Client: The target is a DUF3024 domain-containing protein from a Gammaproteobacteria bacterium.

Target sequence: MSVSLLALQRARKQLDVFCAQRNRPGSELFCRVEDSSLVLQYNGQSLVRLEPDGTQWRIFWRREDRSWAPWPHLPVCDDIQRVIDELEQAPLHVHWSR

Starting minibinder: NSSSSSSSRKLRKLLFESLKEFLKLYFKAKEKGDEKGVEEVEEMIYQFLKRVTPSPEQAKAYAEFYLYQFGEDIKKLNQ

Predicted starting complex, target first:
Amino acid sequence: MSVSLLALQRARKQLDVFCAQRNRPGSELFCRVEDSSLVLQYNGQSLVRLEPDGTQWRIFWRREDRSWAPWPHLPVCDDIQRVIDELEQAPLHVHWSR
Amino acid sequence: NSSSSSSSRKLRKLLFESLKEFLKLYFKAKEKGDEKGVEEVEEMIYQFLKRVTPSPEQAKAYAEFYLYQFGEDIKKLNQ
Repeated sequence: MSVSLLALQRARKQLDVFCAQRNRPGSELFCRVEDSSLVLQYNGQSLVRLEPDGTQWRIFWRREDRSWAPWPHLPVCDDIQRVIDELEQAPLHVHWSR
Repeated sequence: NSSSSSSSRKLRKLLFESLKEFLKLYFKAKEKGDEKGVEEVEEMIYQFLKRVTPSPEQAKAYAEFYLYQFGEDIKKLNQ
């Protein structure tokens, strides 16, 4: 348990705002807490996982075989806004853009 | 991780713009069931990424990441 409960709640809140701004019919985006990690789900599919590691987050994407692989552009960060910026850029932006 | 976020954003714009044409070819081949065409374009994408990433492992990770995400999106759009 490397991340405090407060830090988890702050990160979750930031992701919840992002998800709420992108939700619409046919494009259901939610953030869930799983064992102190955060998982972003799109239309029922887990796409992104954030695992705490000290004062940082390790960022993963979901492979076709359902394993988690490090995010190529941002494998580690200490600021959730950087994750949100990544979600708005290629390639994941295609999921929630028109 | 020593890369600045500004350099990372420029790399992504370049990757996305450069990959669009390869992705069009990939999905056309896949739609036709042309397995050899699919494999050929996958190799083109990989060779391109090898030129713009620091390692073969990174090139493979980026190729898999982009192809899977766009592949899933195209299926859902059903155009």

Consultant: Every structure and binding effect discussed here is computed, and none is measured.

Client: The first step is Tyr66→Phe in the binder's third helix. The starting design, our reference until something beats it, has no reliable pose, so Tyr66 has no known partners. Does predicted binding survive intact?

Consultant: No, it weakens. The mutation removes only a hydroxyl, but with the pose still uncertain, no contact explains the loss.

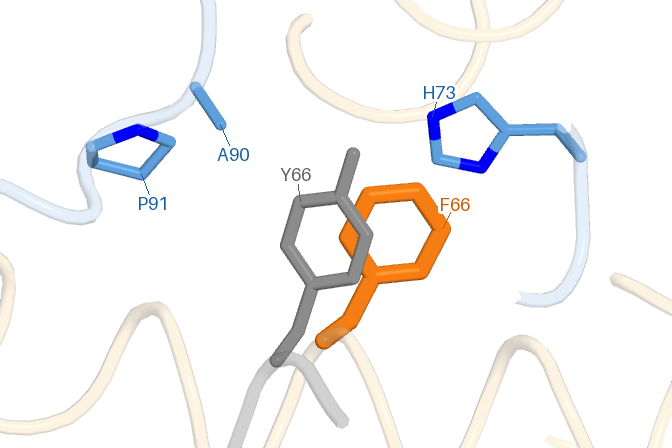
Binder Tyr66→Phe beside target His73, Ala90 and Pro91, with the old side chain gray, the new one orange and target residues blue. Each close-up shows one of several predicted models, with close polar atoms joined by dashes; the description keeps to bonds found in a majority of the models.

Client: Phe27, in the binder's first helix, also has no known partners. Which way does Phe27→Tyr move binding?

Consultant: Neither way, to judge by the prediction. Tyr27 makes no lasting contact with the target, so its hydroxyl probably has little to offer. The reference stays.

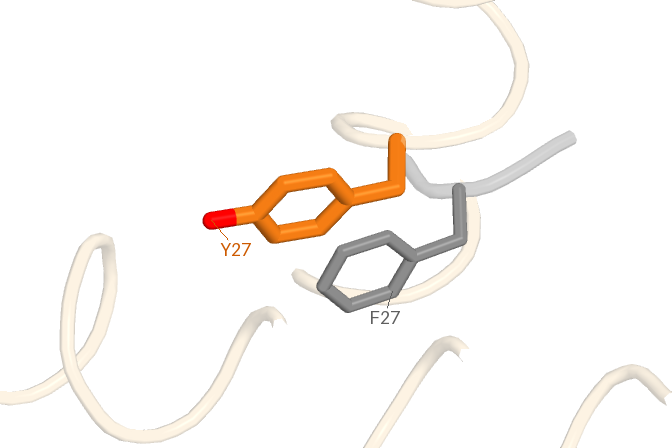
Binder Phe27→Tyr, with no target residue near enough to draw.

Client: Are Arg12→Gln in the first helix and Tyr62→Leu in the third likely to hurt together? Neither original residue can be placed against the target.

Consultant: Yes, they likely hurt. The pair removes a positive charge and an aromatic ring, but the pose remains unresolved and neither can be singled out.

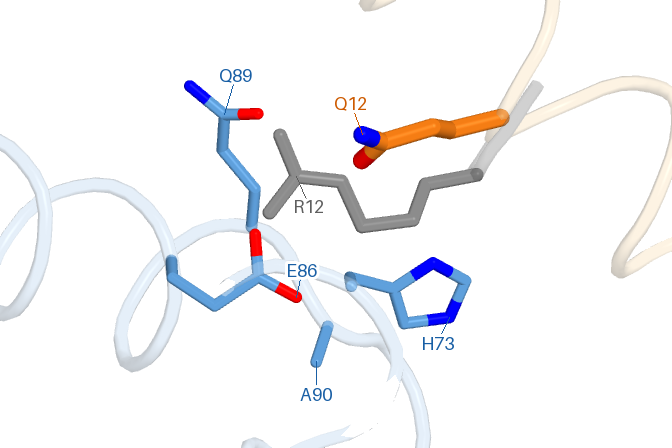
Binder Arg12→Gln near target His73, Glu86, Gln89 and Ala90.

Client: Binder Glu64, in the third helix, has no defined contacts either. Does binding withstand Glu64→Leu?

Consultant: No, it is predicted to weaken. An acid becomes a hydrophobic side chain, and there is still no dependable pose to show why that matters.

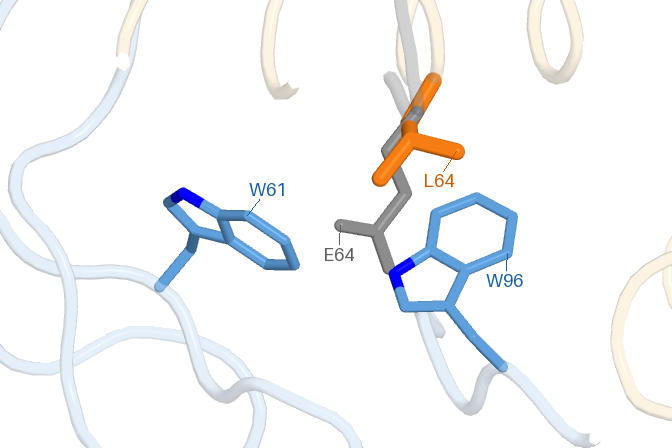
Binder Glu64→Leu near target Trp61 and Trp96, with the old binder laid onto the new pose.

Client: Further along that helix, Asp73 has no assigned partner. What direction does binding take with Asp73→Met?

Consultant: Upward: predicted binding improves. A pose emerges, with Met73 resting against Val94 in a target helix. A flexible, nonpolar side chain plausibly suits valine better than a carboxylate, which is costly to bury. This becomes the reference.

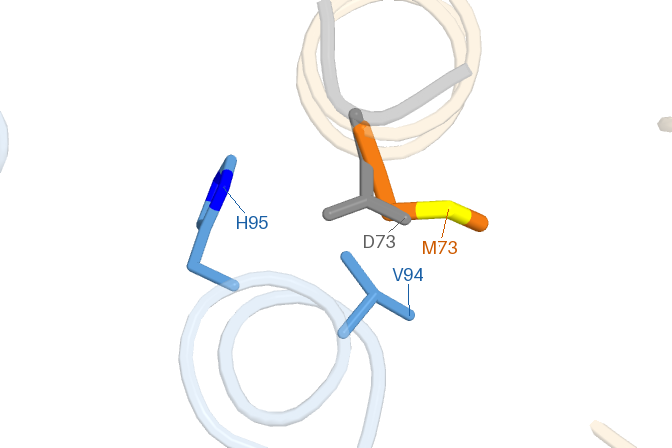
Binder Asp73→Met beside target Val94 and His95.

Client: Binder Tyr62 now lies against the target's Pro72 and His73 loop, hydrogen-bonding to His73. Binder Tyr66 touches target His73, Ala90 and Pro91, and hydrogen-bonds to His73 and the Ala90 backbone. Would Tyr62→Ser with Tyr66→Val do harm?

Consultant: Yes, a great deal in the prediction, and the pose becomes unreliable. Two short side chains probably cannot cover what the rings did, though their shares of the loss are unknown.

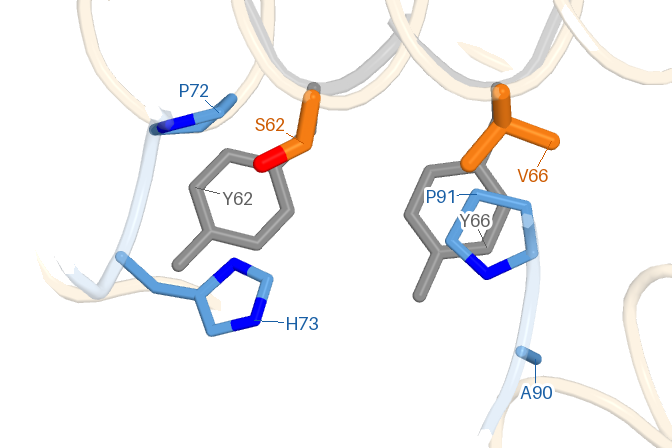
Binder Tyr62→Ser and Tyr66→Val near target Pro72, His73, Ala90 and Pro91.

Client: Gln69, in the binder's third helix, touches target Pro91 and Leu92 and hydrogen-bonds to His95. Does binding survive Gln69→His?

Consultant: Yes, and it is predicted to improve. His69 keeps those contacts and adds target Trp61, while binder Phe70 picks up target Pro91. The ring seems to supply more packing surface while preserving a polar partner for His95. His69 joins Met73 in the reference.

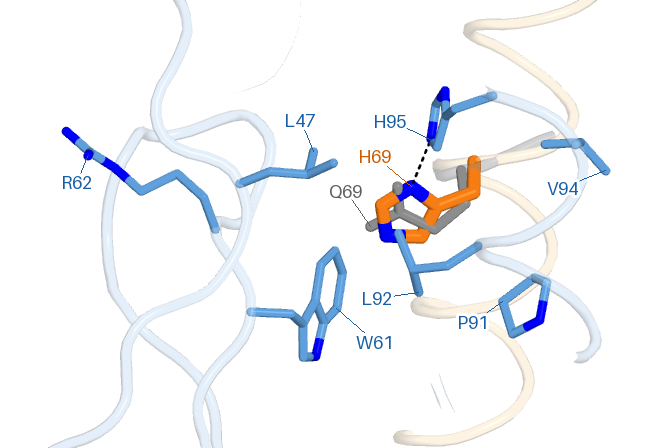
Binder Gln69→His among target Trp61, Pro91, Leu92 and His95.

Client: Binder Tyr62 touches target Pro72 and His73, with hydrogen bonds to the former's backbone and to the latter. Binder Glu72, in the same helix, only grazes target His95. Which way do Tyr62→Trp and Glu72→Asp take binding?

Consultant: Sharply downward in the prediction, with no trustworthy pose left. Tryptophan may be too bulky against that loop, but the shortened acid could contribute too.

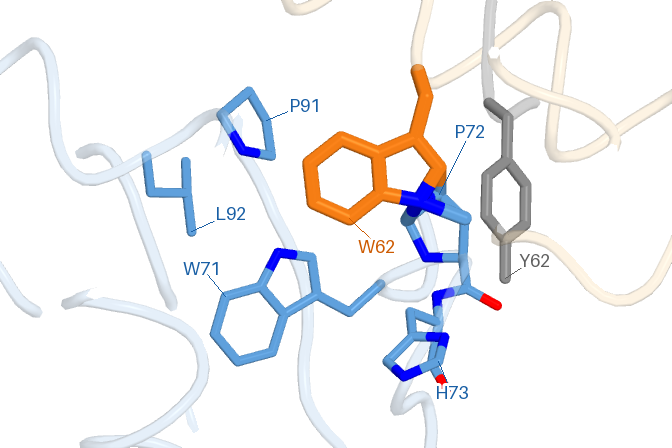
Binder Tyr62→Trp near target Trp71, Pro72 and His73.

Client: Binder Glu64 leans on target Trp61 and forms a salt bridge with Arg63, while Lys76, in the same binder helix, hydrogen-bonds to target Tyr42. Are Glu64→Met and Lys76→Phe likely to hurt?

Consultant: Yes, predicted binding falls steeply and the pose is no longer clear. Neither replacement can reproduce those polar links to the target's strands, so either or both could be responsible.

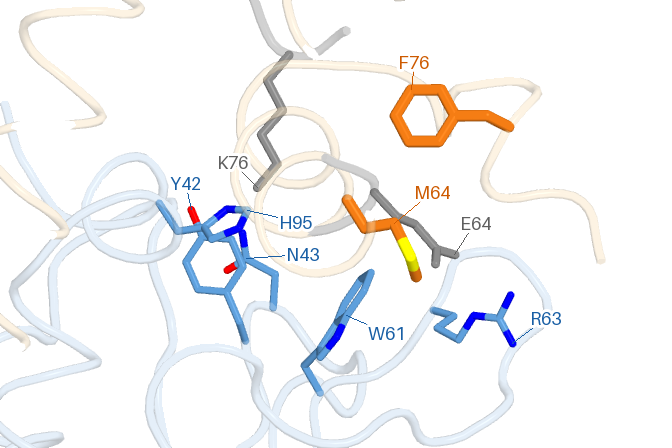
Binder Glu64→Met and Lys76→Phe near target Tyr42, Trp61, Arg63 and His95, with the variant laid onto the earlier pose.

Client: Binder Tyr62 still packs and hydrogen-bonds at target Pro72 and His73, and binder Lys76 bonds to target Tyr42. Does binding come through Tyr62→Leu with Lys76→Arg?

Consultant: Yes, and the prediction improves. Leu62 keeps the packing without the hydrogen bonds. Arg76 retains target Tyr42, packs against His95, and hydrogen-bonds to His95 and the Val94 backbone. Binder Arg12 gains a bond to the target's Ala90 backbone, while binder Phe70 leaves Pro91. Arginine's extra hydrogen-bond donors may explain the gain, but neither mutation is isolated. Both enter the reference.

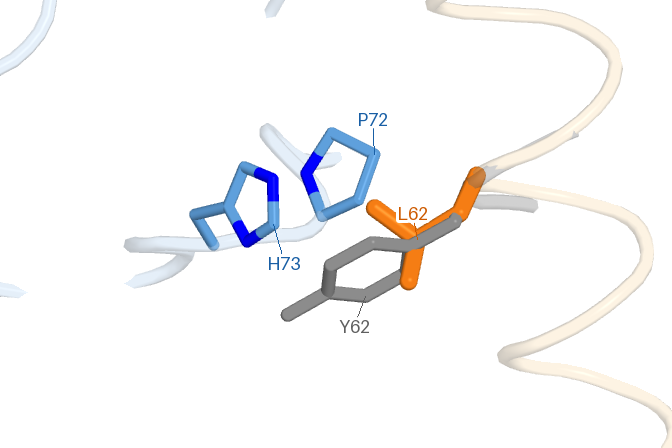
Binder Tyr62→Leu beside target Pro72 and His73.

Client: With binder Leu62 against target Pro72 and His73, what is the direction for Leu62→Phe?

Consultant: Downward: modelled binding deteriorates. Phe62 touches the same residues and binder Phe70 regains target Pro91, so the contacts don't explain it. Leucine's shape may simply fit better.

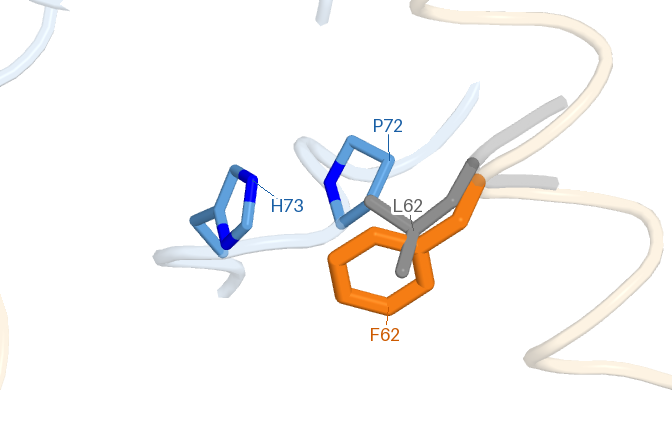
Binder Leu62→Phe beside target Pro72 and His73.

Client: Binder Tyr66 sits against target His73, Ala90 and Pro91, bonding to His73 and the Ala90 backbone. Is Tyr66→Asp likely to hurt?

Consultant: Yes, severely, and the model no longer settles on a pose. Aspartate probably lacks the reach for those bonds and puts a charge where a ring was packed. The earlier setback with phenylalanine hints that the hydroxyl matters too.

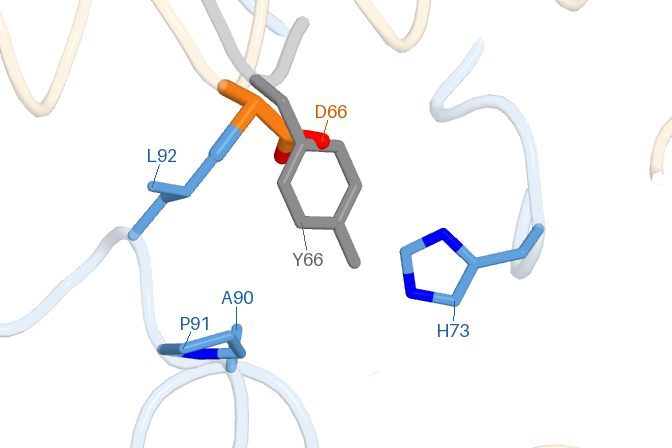
Binder Tyr66→Asp near target His73, Ala90, Pro91 and Leu92.

Client: Binder Glu64 contacts target Trp61 and pairs with Arg63. Binder Arg76 bonds to target Tyr42, His95 and the Val94 backbone. Does binding survive Glu64→Trp with Arg76→Gln?

Consultant: No, it is predicted to weaken greatly, leaving the pose in doubt. Tryptophan cannot form the salt bridge, and glutamine has less reach and fewer donors than arginine. Either loss could matter.

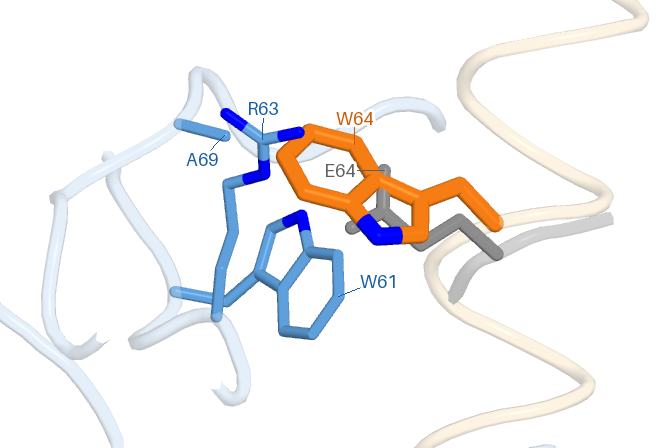
Binder Glu64→Trp near target Trp61, Arg63 and Ala69, with the variant laid onto the earlier pose.

Client: Binder Arg12 lies along target His73 and Gln89, forms a salt bridge with Glu86 and bonds to the Ala90 backbone. Which way does Arg12→Ser send binding?

Consultant: Downward, as computed. Ser12 keeps no steady hold on the target. Binder Leu62 and Tyr66 also lose target His73, although binder Phe70 gains Pro91. The long arginine apparently both pairs with the acid and helps keep its neighbors seated.

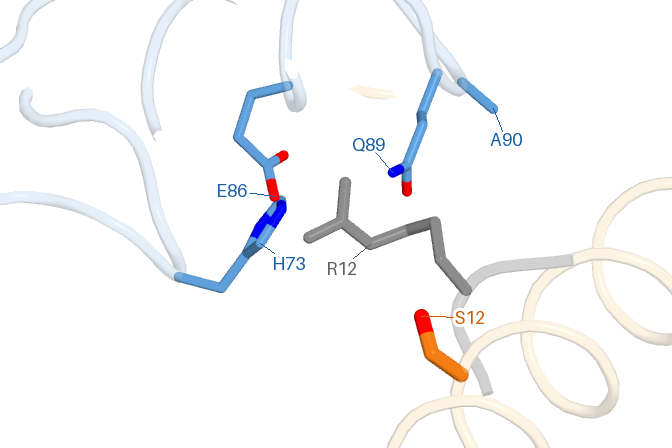
Binder Arg12→Ser near target His73, Glu86, Gln89 and Ala90.

Client: Binder His69 touches target Trp61, Pro91 and Leu92 and bonds to His95. Would His69→Leu hurt?

Consultant: Yes, the predicted loss is large. Leu69 keeps only Pro91 and Leu92, and binder Arg12 and Tyr66 lose their bonds to the target's Ala90 backbone, with Tyr66 no longer touching that residue. Both glutamine and histidine bond to His95, which suggests that this position needs a polar group as well as packing.

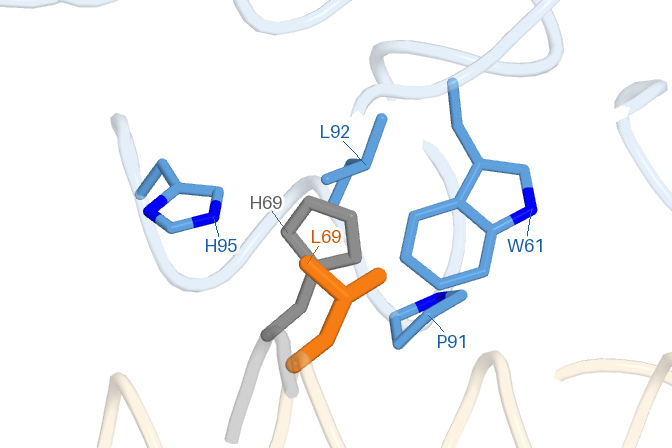
Binder His69→Leu among target Trp61, Pro91, Leu92 and His95.

Client: In the binder's first helix, Phe16 touches target Ala90 and His93, while Lys30 has no regular partner. Does binding survive Phe16→Tyr with Lys30→Arg?

Consultant: Yes, and it is expected to improve. Tyr16 touches the same pair, Arg30 stays unengaged, and binder Phe70 loses target Val94. These contacts don't account for the gain or assign it to either mutation. Both join the reference.

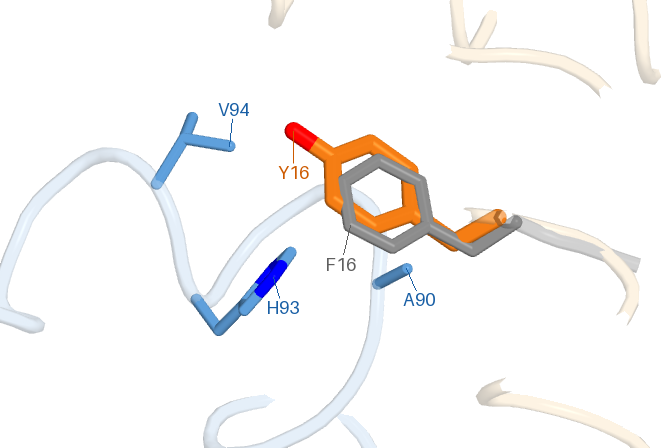
Binder Phe16→Tyr near target Ala90, His93 and Val94.

Client: Ser5 and Ser6, early in that helix, make no lasting target contact. What direction do Ser5→Leu and Ser6→Leu give?

Consultant: Essentially no predicted change. Neither leucine engages the target, so the added hydrophobic surface probably goes unused. The serines stay.

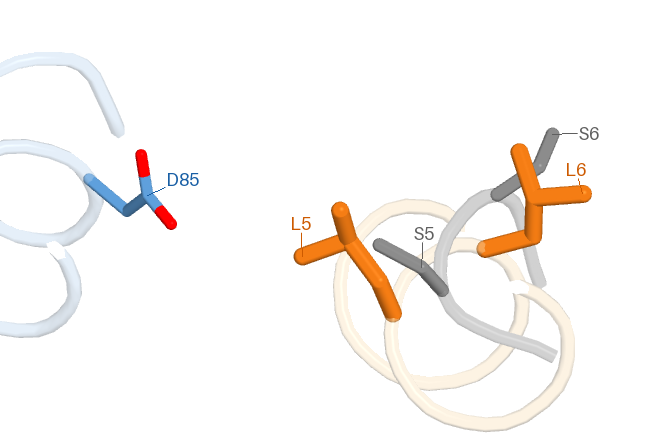
Binder Ser5→Leu and Ser6→Leu near target Asp85.

Client: Binder Arg12 contacts target His73, Glu86, Gln89 and Ala90, and binder Met73 touches target Val94. Are Arg12→Gln and Met73→Leu likely to hurt?

Consultant: Yes, heavily, according to the prediction. Leu73 still meets Val94, but Gln12 keeps only target His73, which binder Tyr66 loses. New contacts from binder Ala61 to target Pro72, and binder Phe70 to target Pro91 and Val94, do not compensate. Given the serine result, losing arginine is a plausible cause, though Leu73 may share the blame.

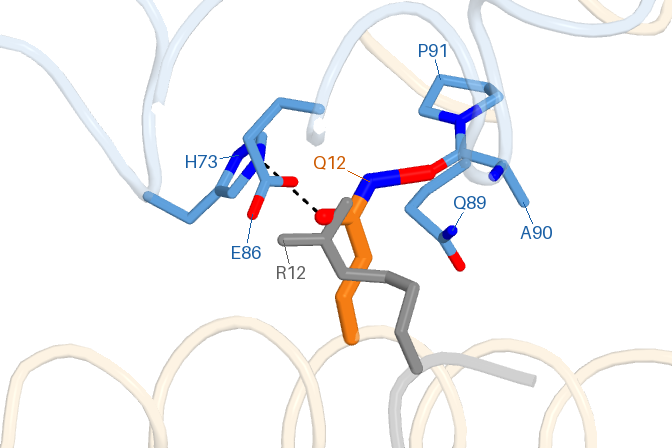
Binder Arg12→Gln near target His73, Glu86, Gln89, Ala90 and Pro91.

Client: Which design is best overall?

Consultant: The one carrying Phe16→Tyr, Lys30→Arg, Tyr62→Leu, Gln69→His, Asp73→Met and Lys76→Arg. Its predicted binding is far better than the start's, and its modelled interface is confident.

Final sequence: NSSSSSSSRKLRKLLYESLKEFLKLYFKAREKGDEKGVEEVEEMIYQFLKRVTPSPEQAKALAEFYLYHFGEMIKRLNQ

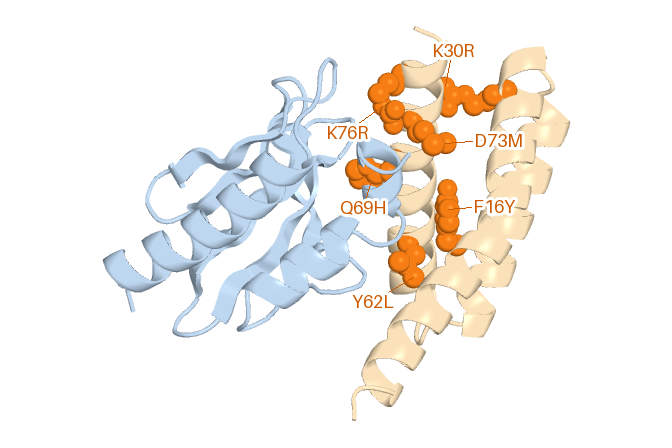
The final complex, with the target pale blue, the binder pale orange and side chains that differ from the start as orange spheres.

Client: What does this target want from a binder?

Consultant: The predictions favor a third helix that combines packing with well-placed polar groups. They favor tyrosine at binder position 66, bonding to target His73 and the Ala90 backbone, and histidine at 69, covering target Trp61, Pro91 and Leu92 while bonding to His95. Leucine suits 62 against the target's Pro72 and His73 loop, and methionine suits 73 against target Val94. Binder Phe65 spans target Trp61, Trp71, Pro72, Pro91 and Leu92, and binder Tyr68 meets target Trp61 and Glu64, though neither was varied.

Around that core, they favor complementary charges: binder Arg12 for target Glu86, binder Glu64 for target Arg63, and the unvaried binder Arg9 for target Asp85. Binder Tyr16 covers target Ala90 and His93, and binder Arg76 ends up bonding only to the target's Val94 backbone. The evidence for those two comes from paired mutations.

The predictions argue against shortening Arg12, replacing Tyr66, swapping Leu62 for phenylalanine, or putting purely hydrophobic side chains at 69 and, less certainly, 64. The mutations at 5, 6 and 27, which make no steady target contact, bring no predicted benefit.